# Designing a nanobody against a Rieske 2Fe-2S protein

The target is a Rieske 2Fe-2S domain-containing protein from Candidatus Uhrbacteria bacterium, possibly just one domain of it.

Target sequence: MEERKVFVGKTTEIPAGGMKKFKLGFRSALVVAVGTRFKAYYDFCTHQGGALKIKDGQFECLRHFSTFDLETGARRAGQAPEGSSLTEIPLVCEGEDIFVMWTPPE

Starting nanobody sequence: QVQLQESGGGLVQPGGSLRLSCAASGSTIRNLYVGWYRQAPGKQREPVAISSPGGILNYAEPVKGRFTISRDNAQNKVYLQMNSLKPEDTAVYYCWLYDSVLGRDSWGQGTQVTVSS

Backbone model:
Amino acid sequence: MEERKVFVGKTTEIPAGGMKKFKLGFRSALVVAVGTRFKAYYDFCTHQGGALKIKDGQFECLRHFSTFDLETGARRAGQAPEGSSLTEIPLVCEGEDIFVMWTPPE
Amino acid sequence: QVQLQESGGGLVQPGGSLRLSCAASGSTIRNLYVGWYRQAPGKQREPVAISSPGGILNYAEPVKGRFTISRDNAQNKVYLQMNSLKPEDTAVYYCWLYDSVLGRDSWGQGTQVTVSS
Repeated sequence: MEERKVFVGKTTEIPAGGMKKFKLGFRSALVVAVGTRFKAYYDFCTHQGGALKIKDGQFECLRHFSTFDLETGARRAGQAPEGSSLTEIPLVCEGEDIFVMWTPPE
Repeated sequence: QVQLQESGGGLVQPGGSLRLSCAASGSTIRNLYVGWYRQAPGKQREPVAISSPGGILNYAEPVKGRFTISRDNAQNKVYLQMNSLKPEDTAVYYCWLYDSVLGRDSWGQGTQVTVSS
């Protein structure tokens, strides 16, 4: 499987503390602005699935109301096991363009 | 463009029941997360019950076994049946829609539920 650089959007599209959702194949993913930096994660709560929303500066899982840190993806509170985290996707910015590095499944 | 109108709130004694309704317009709810949040005085708004587009239901721990969320995609409505109400359930209840593809919320104006002894 060959790694691909996938365009996600422009940095100017995402206000601080906001996010943009996108697709990687059949999977849902998101990019979030944390200060002046950007982080990407699969839009999938690692406990039992479920989409994510931002609430009070943290991710909130819509299936179990567990919360995760925007910068690290680490579990902060709720039913998800302590020590668990969201799955991060490697991200690179080239000027105002945001890309993720993704290896498609077989 | 999406508008949500709650109804069914009011004053009820502990142990009583209420049924909240939410009428959505400006978008169909079939492919959306739908739910209810609440906010008590001096507290942050918190989730109560959520139904995924596929019908997976999720409840906050304090309300499990007492509250039931349901949706009617054909009539574009969301409901919350609240049984065995406690003073701790006193709050403004907000109808909520979420497009998980776009990451976009829509909120109603809220309906007051008061449980007093």

All structures and binding outcomes here are computed predictions, with no experimental measurements behind them.

## CDR2 and CDR3

The first design is p.Ile50Leu + p.Tyr59Phe, in the nanobody's CDR2 (numbered sequentially along the chain). Predicted binding is weaker. Neither this design nor the starting one docks reliably, so contacts cannot explain the difference. The starting sequence remains the baseline, the best design so far.

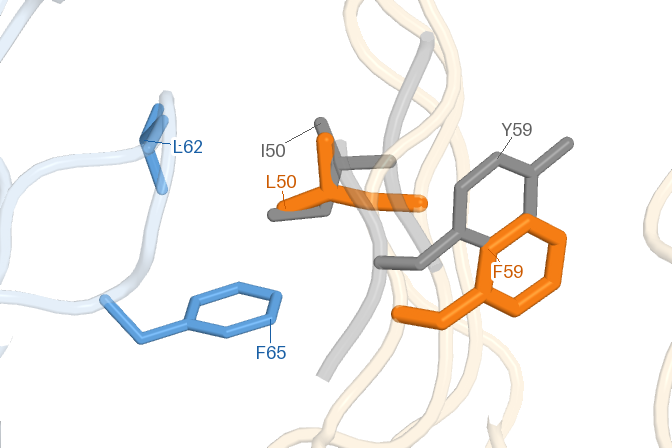
The p.Ile50Leu + p.Tyr59Phe sites with target Leu62 and Phe65, showing old side chains in gray, new ones in orange and target residues in blue. Here and below, any dashes link polar atoms that lie close in one sampled model; the text counts only contacts that most of the models share.

In CDR3, p.Asp105Glu is predicted to be beneficial and becomes the baseline. The nanobody now settles into a defined position, with Glu105 forming a salt bridge to target Lys53. Both residues are acidic, so glutamate's extra methylene probably helps by bringing the charge within reach of the lysine.

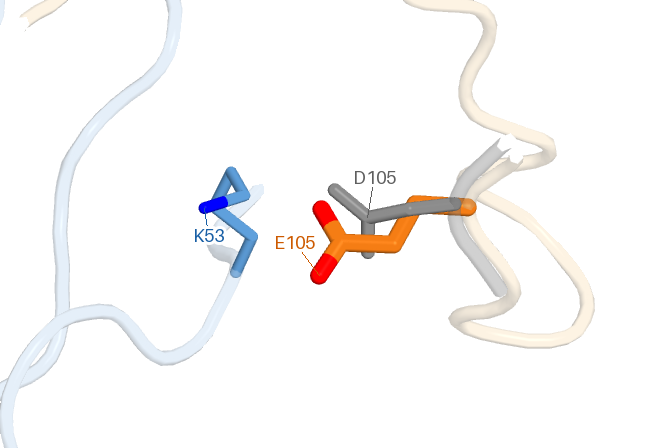
The p.Asp105Glu mutation with target Lys53.

Nearby, p.Leu102Arg is predicted to be neutral, and the baseline stands. Leucine and arginine both merely graze target Lys21, which may be why adding a charge matters so little. Elsewhere, framework Pro47 loses its packing against target Glu60.

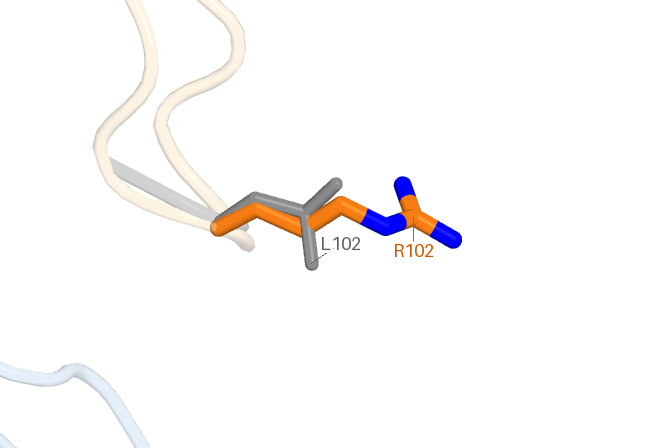
The p.Leu102Arg mutation, with no target residue close enough to draw.

## Position 33 in CDR1 and the surrounding loops

With p.Tyr33Gly, the modelled interaction gets much weaker. The baseline's Tyr33 rests against target Ala51 and Leu62, and the glycine design has no dependable docking position. Removing the ring probably leaves that nonpolar surface uncovered, and glycine may also loosen CDR1. Tyr33 stays.

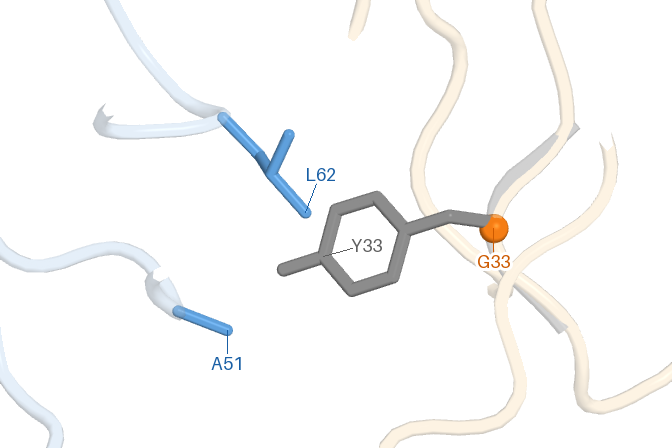
The p.Tyr33Gly variant laid onto the baseline pose, with target Ala51 and Leu62.

The CDR2 mutation p.Tyr59Ser is predicted to be tolerated, with no gain to carry forward. Tyrosine only skims target Phe65, and so does serine. Unlike the ring at 33, this one seems to contribute little.

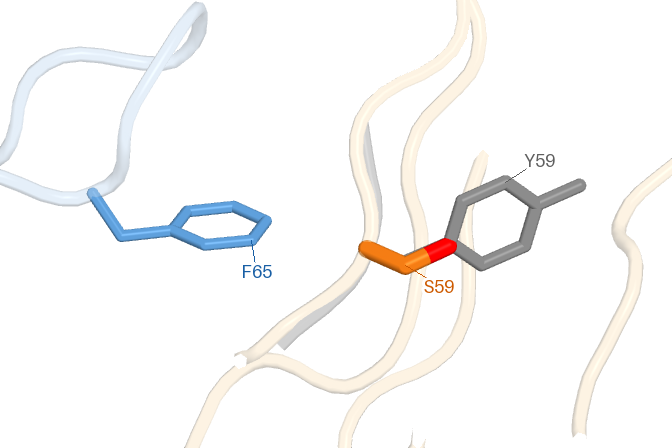
The p.Tyr59Ser mutation with target Phe65.

For p.Val101Gln in CDR3, predicted binding is essentially unchanged, as is the baseline. Valine brushes target Lys21, while the longer glutamine also reaches target Lys23 and Ser28. These contacts are all marginal, and coming near more residues brings no evident benefit.

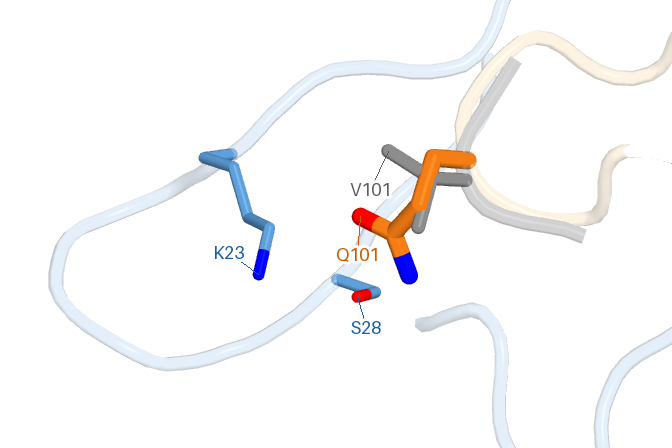
The p.Val101Gln mutation with target Lys23 and Ser28.

The pair p.Tyr33Asn + p.Tyr59Ser is predicted to be severely damaging and is dropped. The model can no longer place the nanobody with any certainty. Since Ser59 alone is tolerated on the same baseline, Asn33 is the likely cause. Small and polar, it appears no more able than glycine to replace the ring against target Ala51 and Leu62.

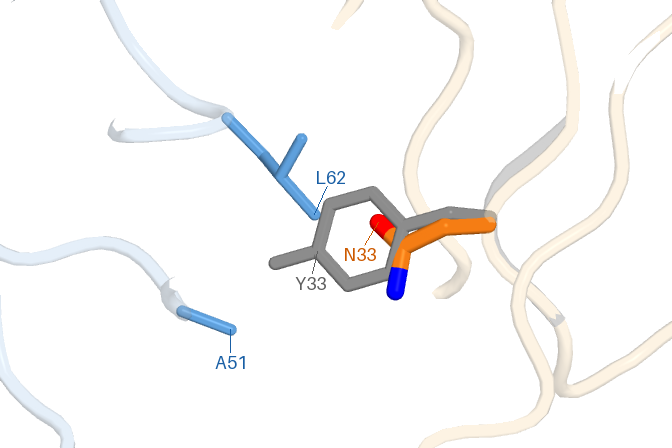
The p.Tyr33Asn mutation laid onto the baseline pose, with target Ala51 and Leu62.

## CDR3 and the target's Lys21

Next comes p.Gly103Ala + p.Arg104Leu, whose predicted effect is positive, making it the new baseline. Gly103 hardly meets target Met19 and Lys21, whereas alanine packs against both, and Glu105 adds packing against target Lys53. Position 104 has no lasting target contact as either arginine or leucine.

The new methyl group plausibly fills a small gap, but removing a positive charge near a lysine-rich surface could also help. With both mutations made together, neither can take the credit.

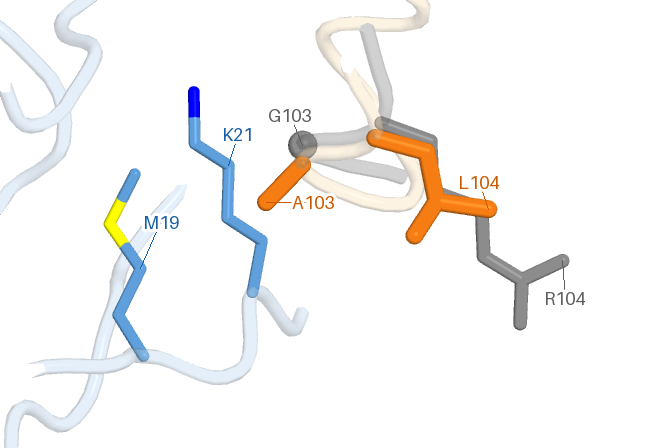
The p.Gly103Ala + p.Arg104Leu mutations with target Met19 and Lys21.

Removing a hydroxyl with p.Tyr98Phe makes predicted binding weaker, so tyrosine is kept. Tyr98 hydrogen-bonds to target Lys21 and the backbone of Leu52, and packs against target Leu52, Lys53 and Leu62. Phenylalanine retains only the packing with Lys53 and Leu62, which suggests that the hydroxyl helps anchor the ring.

Other contacts shift too. Nanobody Ile50 gains packing with target Leu62, and Ser100 a hydrogen bond to target Lys21. Meanwhile, nanobody Tyr37 loses its packing with target Lys55, and Asn58 its hydrogen bond to the target's Leu62 backbone.

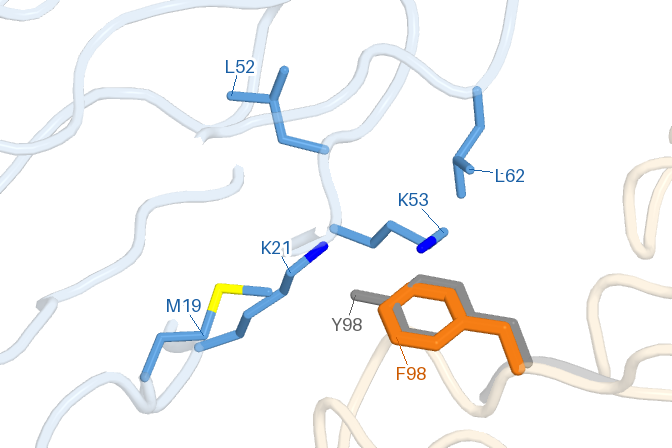
The p.Tyr98Phe mutation with target Met19, Lys21, Leu52, Lys53 and Leu62.

At the same position, p.Tyr98Glu is predicted to be strongly deleterious and is discarded. No reliable complex emerges. An acid might seem well suited to target Lys21 and Lys53, but glutamate lacks tyrosine's broad packing face and would probably bring its charge close to nonpolar Leu62.

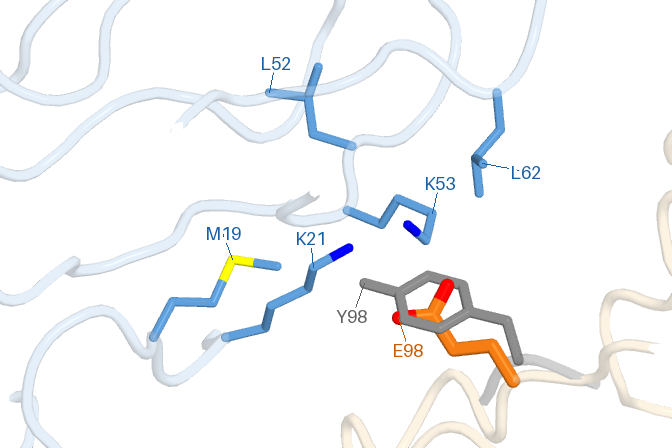
The p.Tyr98Glu variant laid onto the baseline pose, with target Met19, Lys21, Leu52, Lys53 and Leu62.

Two residues along, p.Ser100Asn makes the modelled interaction stronger and joins the baseline. Ser100 hydrogen-bonds to target Lys21 through its own backbone, while asparagine both hydrogen-bonds to the lysine and packs against it. A compact amide seems a good partner for that amino group. The gain comes despite Asn58 losing its bond to the target's Leu62 backbone and Tyr98 its packing with target Leu52.

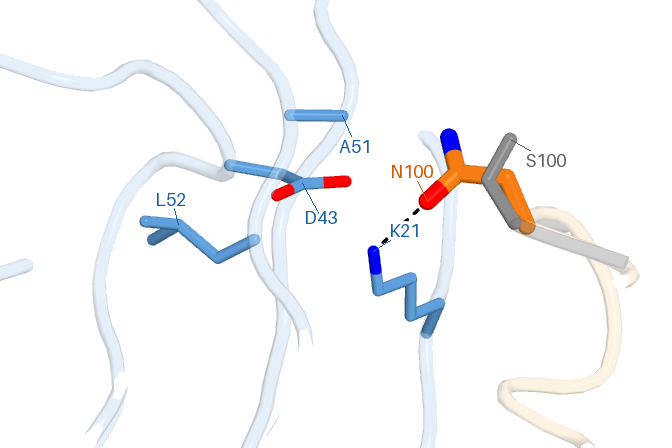
The p.Ser100Asn mutation with target Lys21, Asp43, Ala51 and Leu52.

From there, p.Asn100Val has a negative predicted effect, and Asn100 stays. Valine falls back on a backbone hydrogen bond to target Lys21, much like serine, and loses the packing. Its side chain cannot accept a hydrogen bond, which may account for the decline.

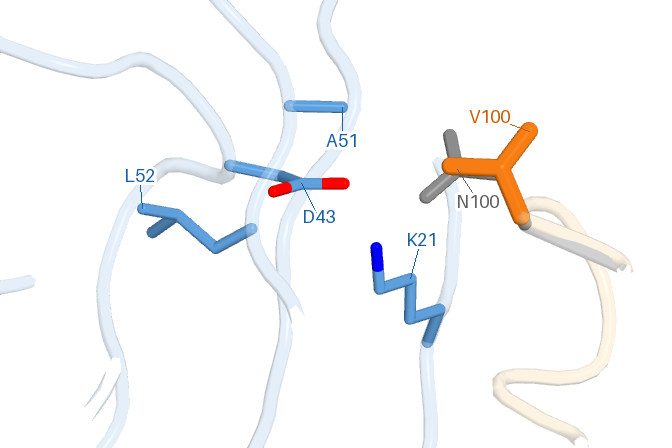
The p.Asn100Val mutation with target Lys21, Asp43, Ala51 and Leu52.

## Around the target's Leu62

Predicted binding is far weaker with p.Ile50Pro in CDR2, which is set aside. Isoleucine lies against target Leu62 and Phe65, while proline keeps only Phe65. That loss alone may not explain so large a drop. Proline also removes a backbone hydrogen-bond donor and could distort the strand leading into the loop.

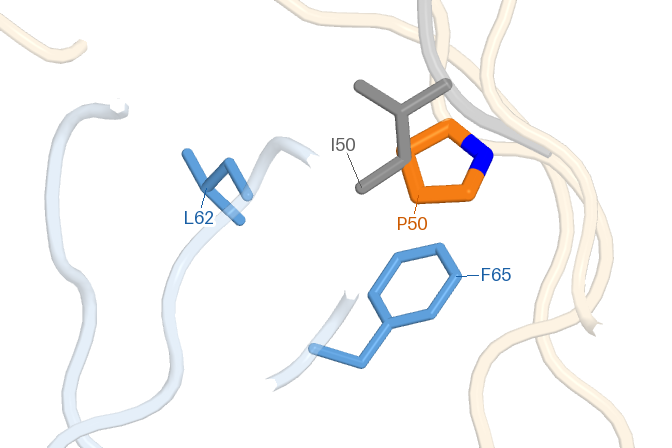
The p.Ile50Pro mutation with target Leu62 and Phe65.

Back in CDR3, p.Tyr98Val is predicted to be highly damaging, leaving the baseline as it is. The design has no settled position on the target. Valine cannot make tyrosine's hydrogen bonds to target Lys21 and Leu52, and is probably too short to match its packing against Lys53 and Leu62.

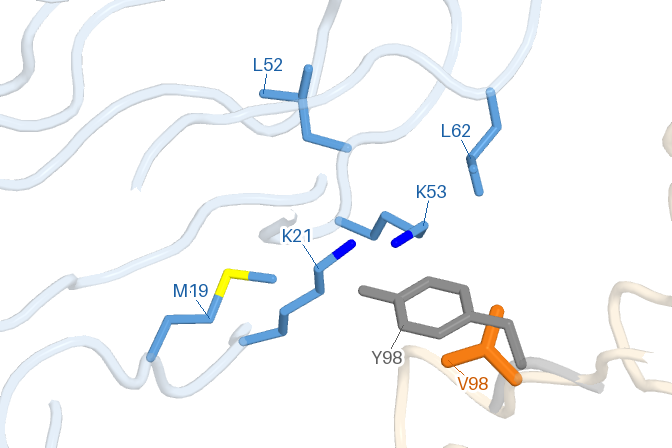
The p.Tyr98Val variant laid onto the baseline pose, with target Met19, Lys21, Leu52, Lys53 and Leu62.

Under p.Ile56Gln + p.Tyr98Ile, the modelled interaction gets much weaker, and neither mutation is kept. Docking again becomes uncertain. The baseline's Ile56 makes only glancing contact with target Arg63, whereas Tyr98 supplies both hydrogen bonds and packing. Given the valine result, losing tyrosine is the likelier cause, though this pair does not isolate it.

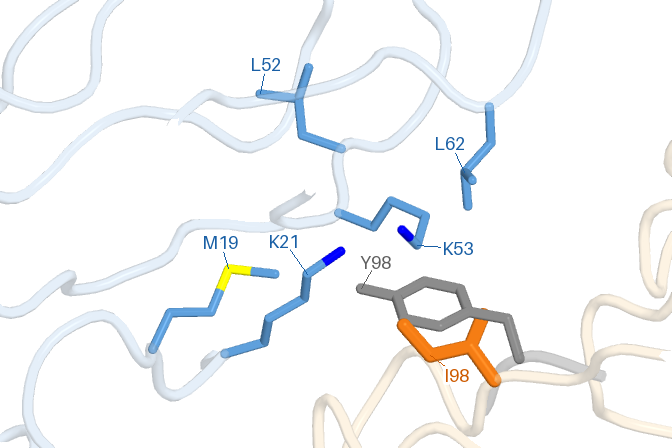
The p.Tyr98Ile mutation with target Met19, Lys21, Leu52, Lys53 and Leu62.

## Polar residues at the interface

The predicted effect of p.Asn100Tyr is strongly negative, so asparagine remains. Where Asn100 hydrogen-bonds and packs with target Lys21, the tyrosine design yields no trustworthy arrangement. Serine, valine and asparagine all allow docking here, so the ring may simply be too bulky.

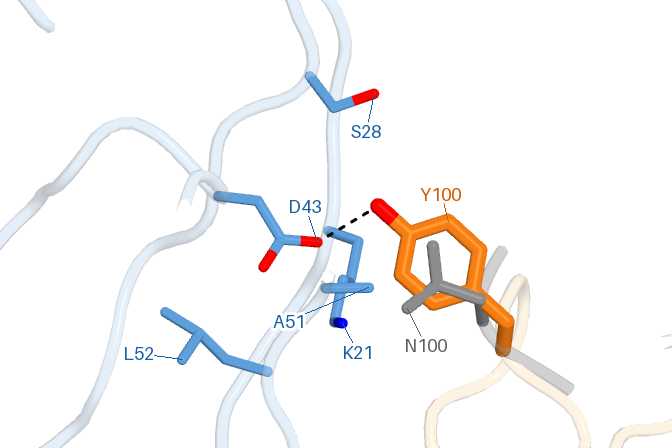
The p.Asn100Tyr mutation with target Lys21, Ser28, Asp43, Ala51 and Leu52.

In CDR2, p.Ile50Val + p.Asn58Asp is predicted to be advantageous and becomes the baseline. Asn58 only packs against target Arg63. Aspartate keeps that contact, adds a salt bridge to the arginine, packs against target Phe65, and hydrogen-bonds to both the side chain and backbone of target His64.

Val50 keeps target Phe65 but gives up Leu62, as proline does, so that contact is apparently dispensable in this setting. The acid's new partners offer an appealing explanation for the gain, but neither mutation is tested alone.

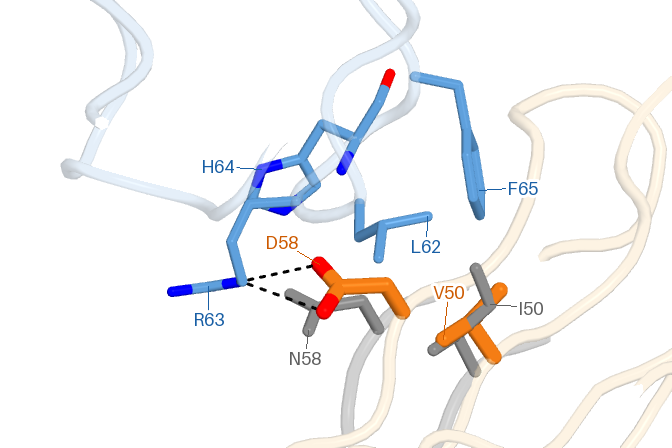
The p.Ile50Val + p.Asn58Asp mutations with target Leu62, Arg63, His64 and Phe65.

## What this target wants from a binder

The best design overall carries p.Ile50Val + p.Asn58Asp + p.Ser100Asn + p.Gly103Ala + p.Arg104Leu + p.Asp105Glu. Its predicted binding is far stronger than the starting nanobody's, and its interface is modelled with confidence.

Final nanobody sequence: QVQLQESGGGLVQPGGSLRLSCAASGSTIRNLYVGWYRQAPGKQREPVAVSSPGGILDYAEPVKGRFTISRDNAQNKVYLQMNSLKPEDTAVYYCWLYDNVLALESWGQGTQVTVSS

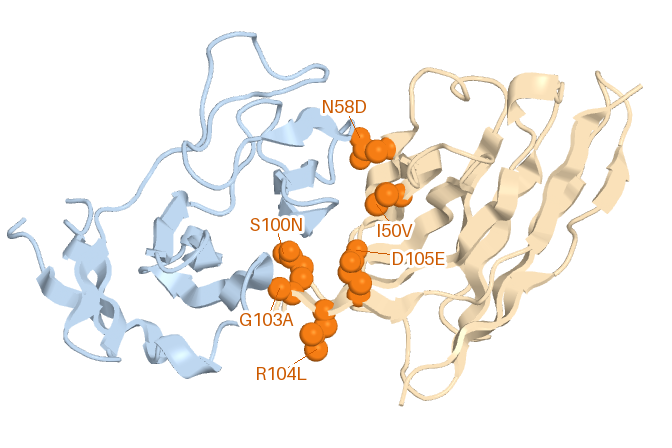
The whole final complex, with the target in pale blue, the nanobody in pale orange and side chains that differ from the start as orange spheres.

The predictions favor aromatic rings around target Leu62, supplied by nanobody Tyr33, Tyr98 and the unvaried Trp96. Position 98 does best with both ring and hydroxyl, bonding to target Lys21 and the Leu52 backbone. Target Lys21 also suits a compact amide at 100 and, together with Met19, accommodates alanine at 103.

They also favor acids placed against basic residues: Glu105 for target Lys53 and, with less direct evidence, Asp58 for target Arg63 and His64. A branched nonpolar residue at 50 covers target Phe65. The framework contributes too, though it is never varied: Tyr37, Arg45, Pro47, Ala60 and Glu61 between them contact target Lys55, Glu60, Phe65 and Gln79.

Nanobody positions 59, 101 and 102 tolerate the single mutations tried, without benefit. The predictions argue against small residues at 33, any of the tested replacements for Tyr98, valine or a bulky ring at 100, and proline at 50.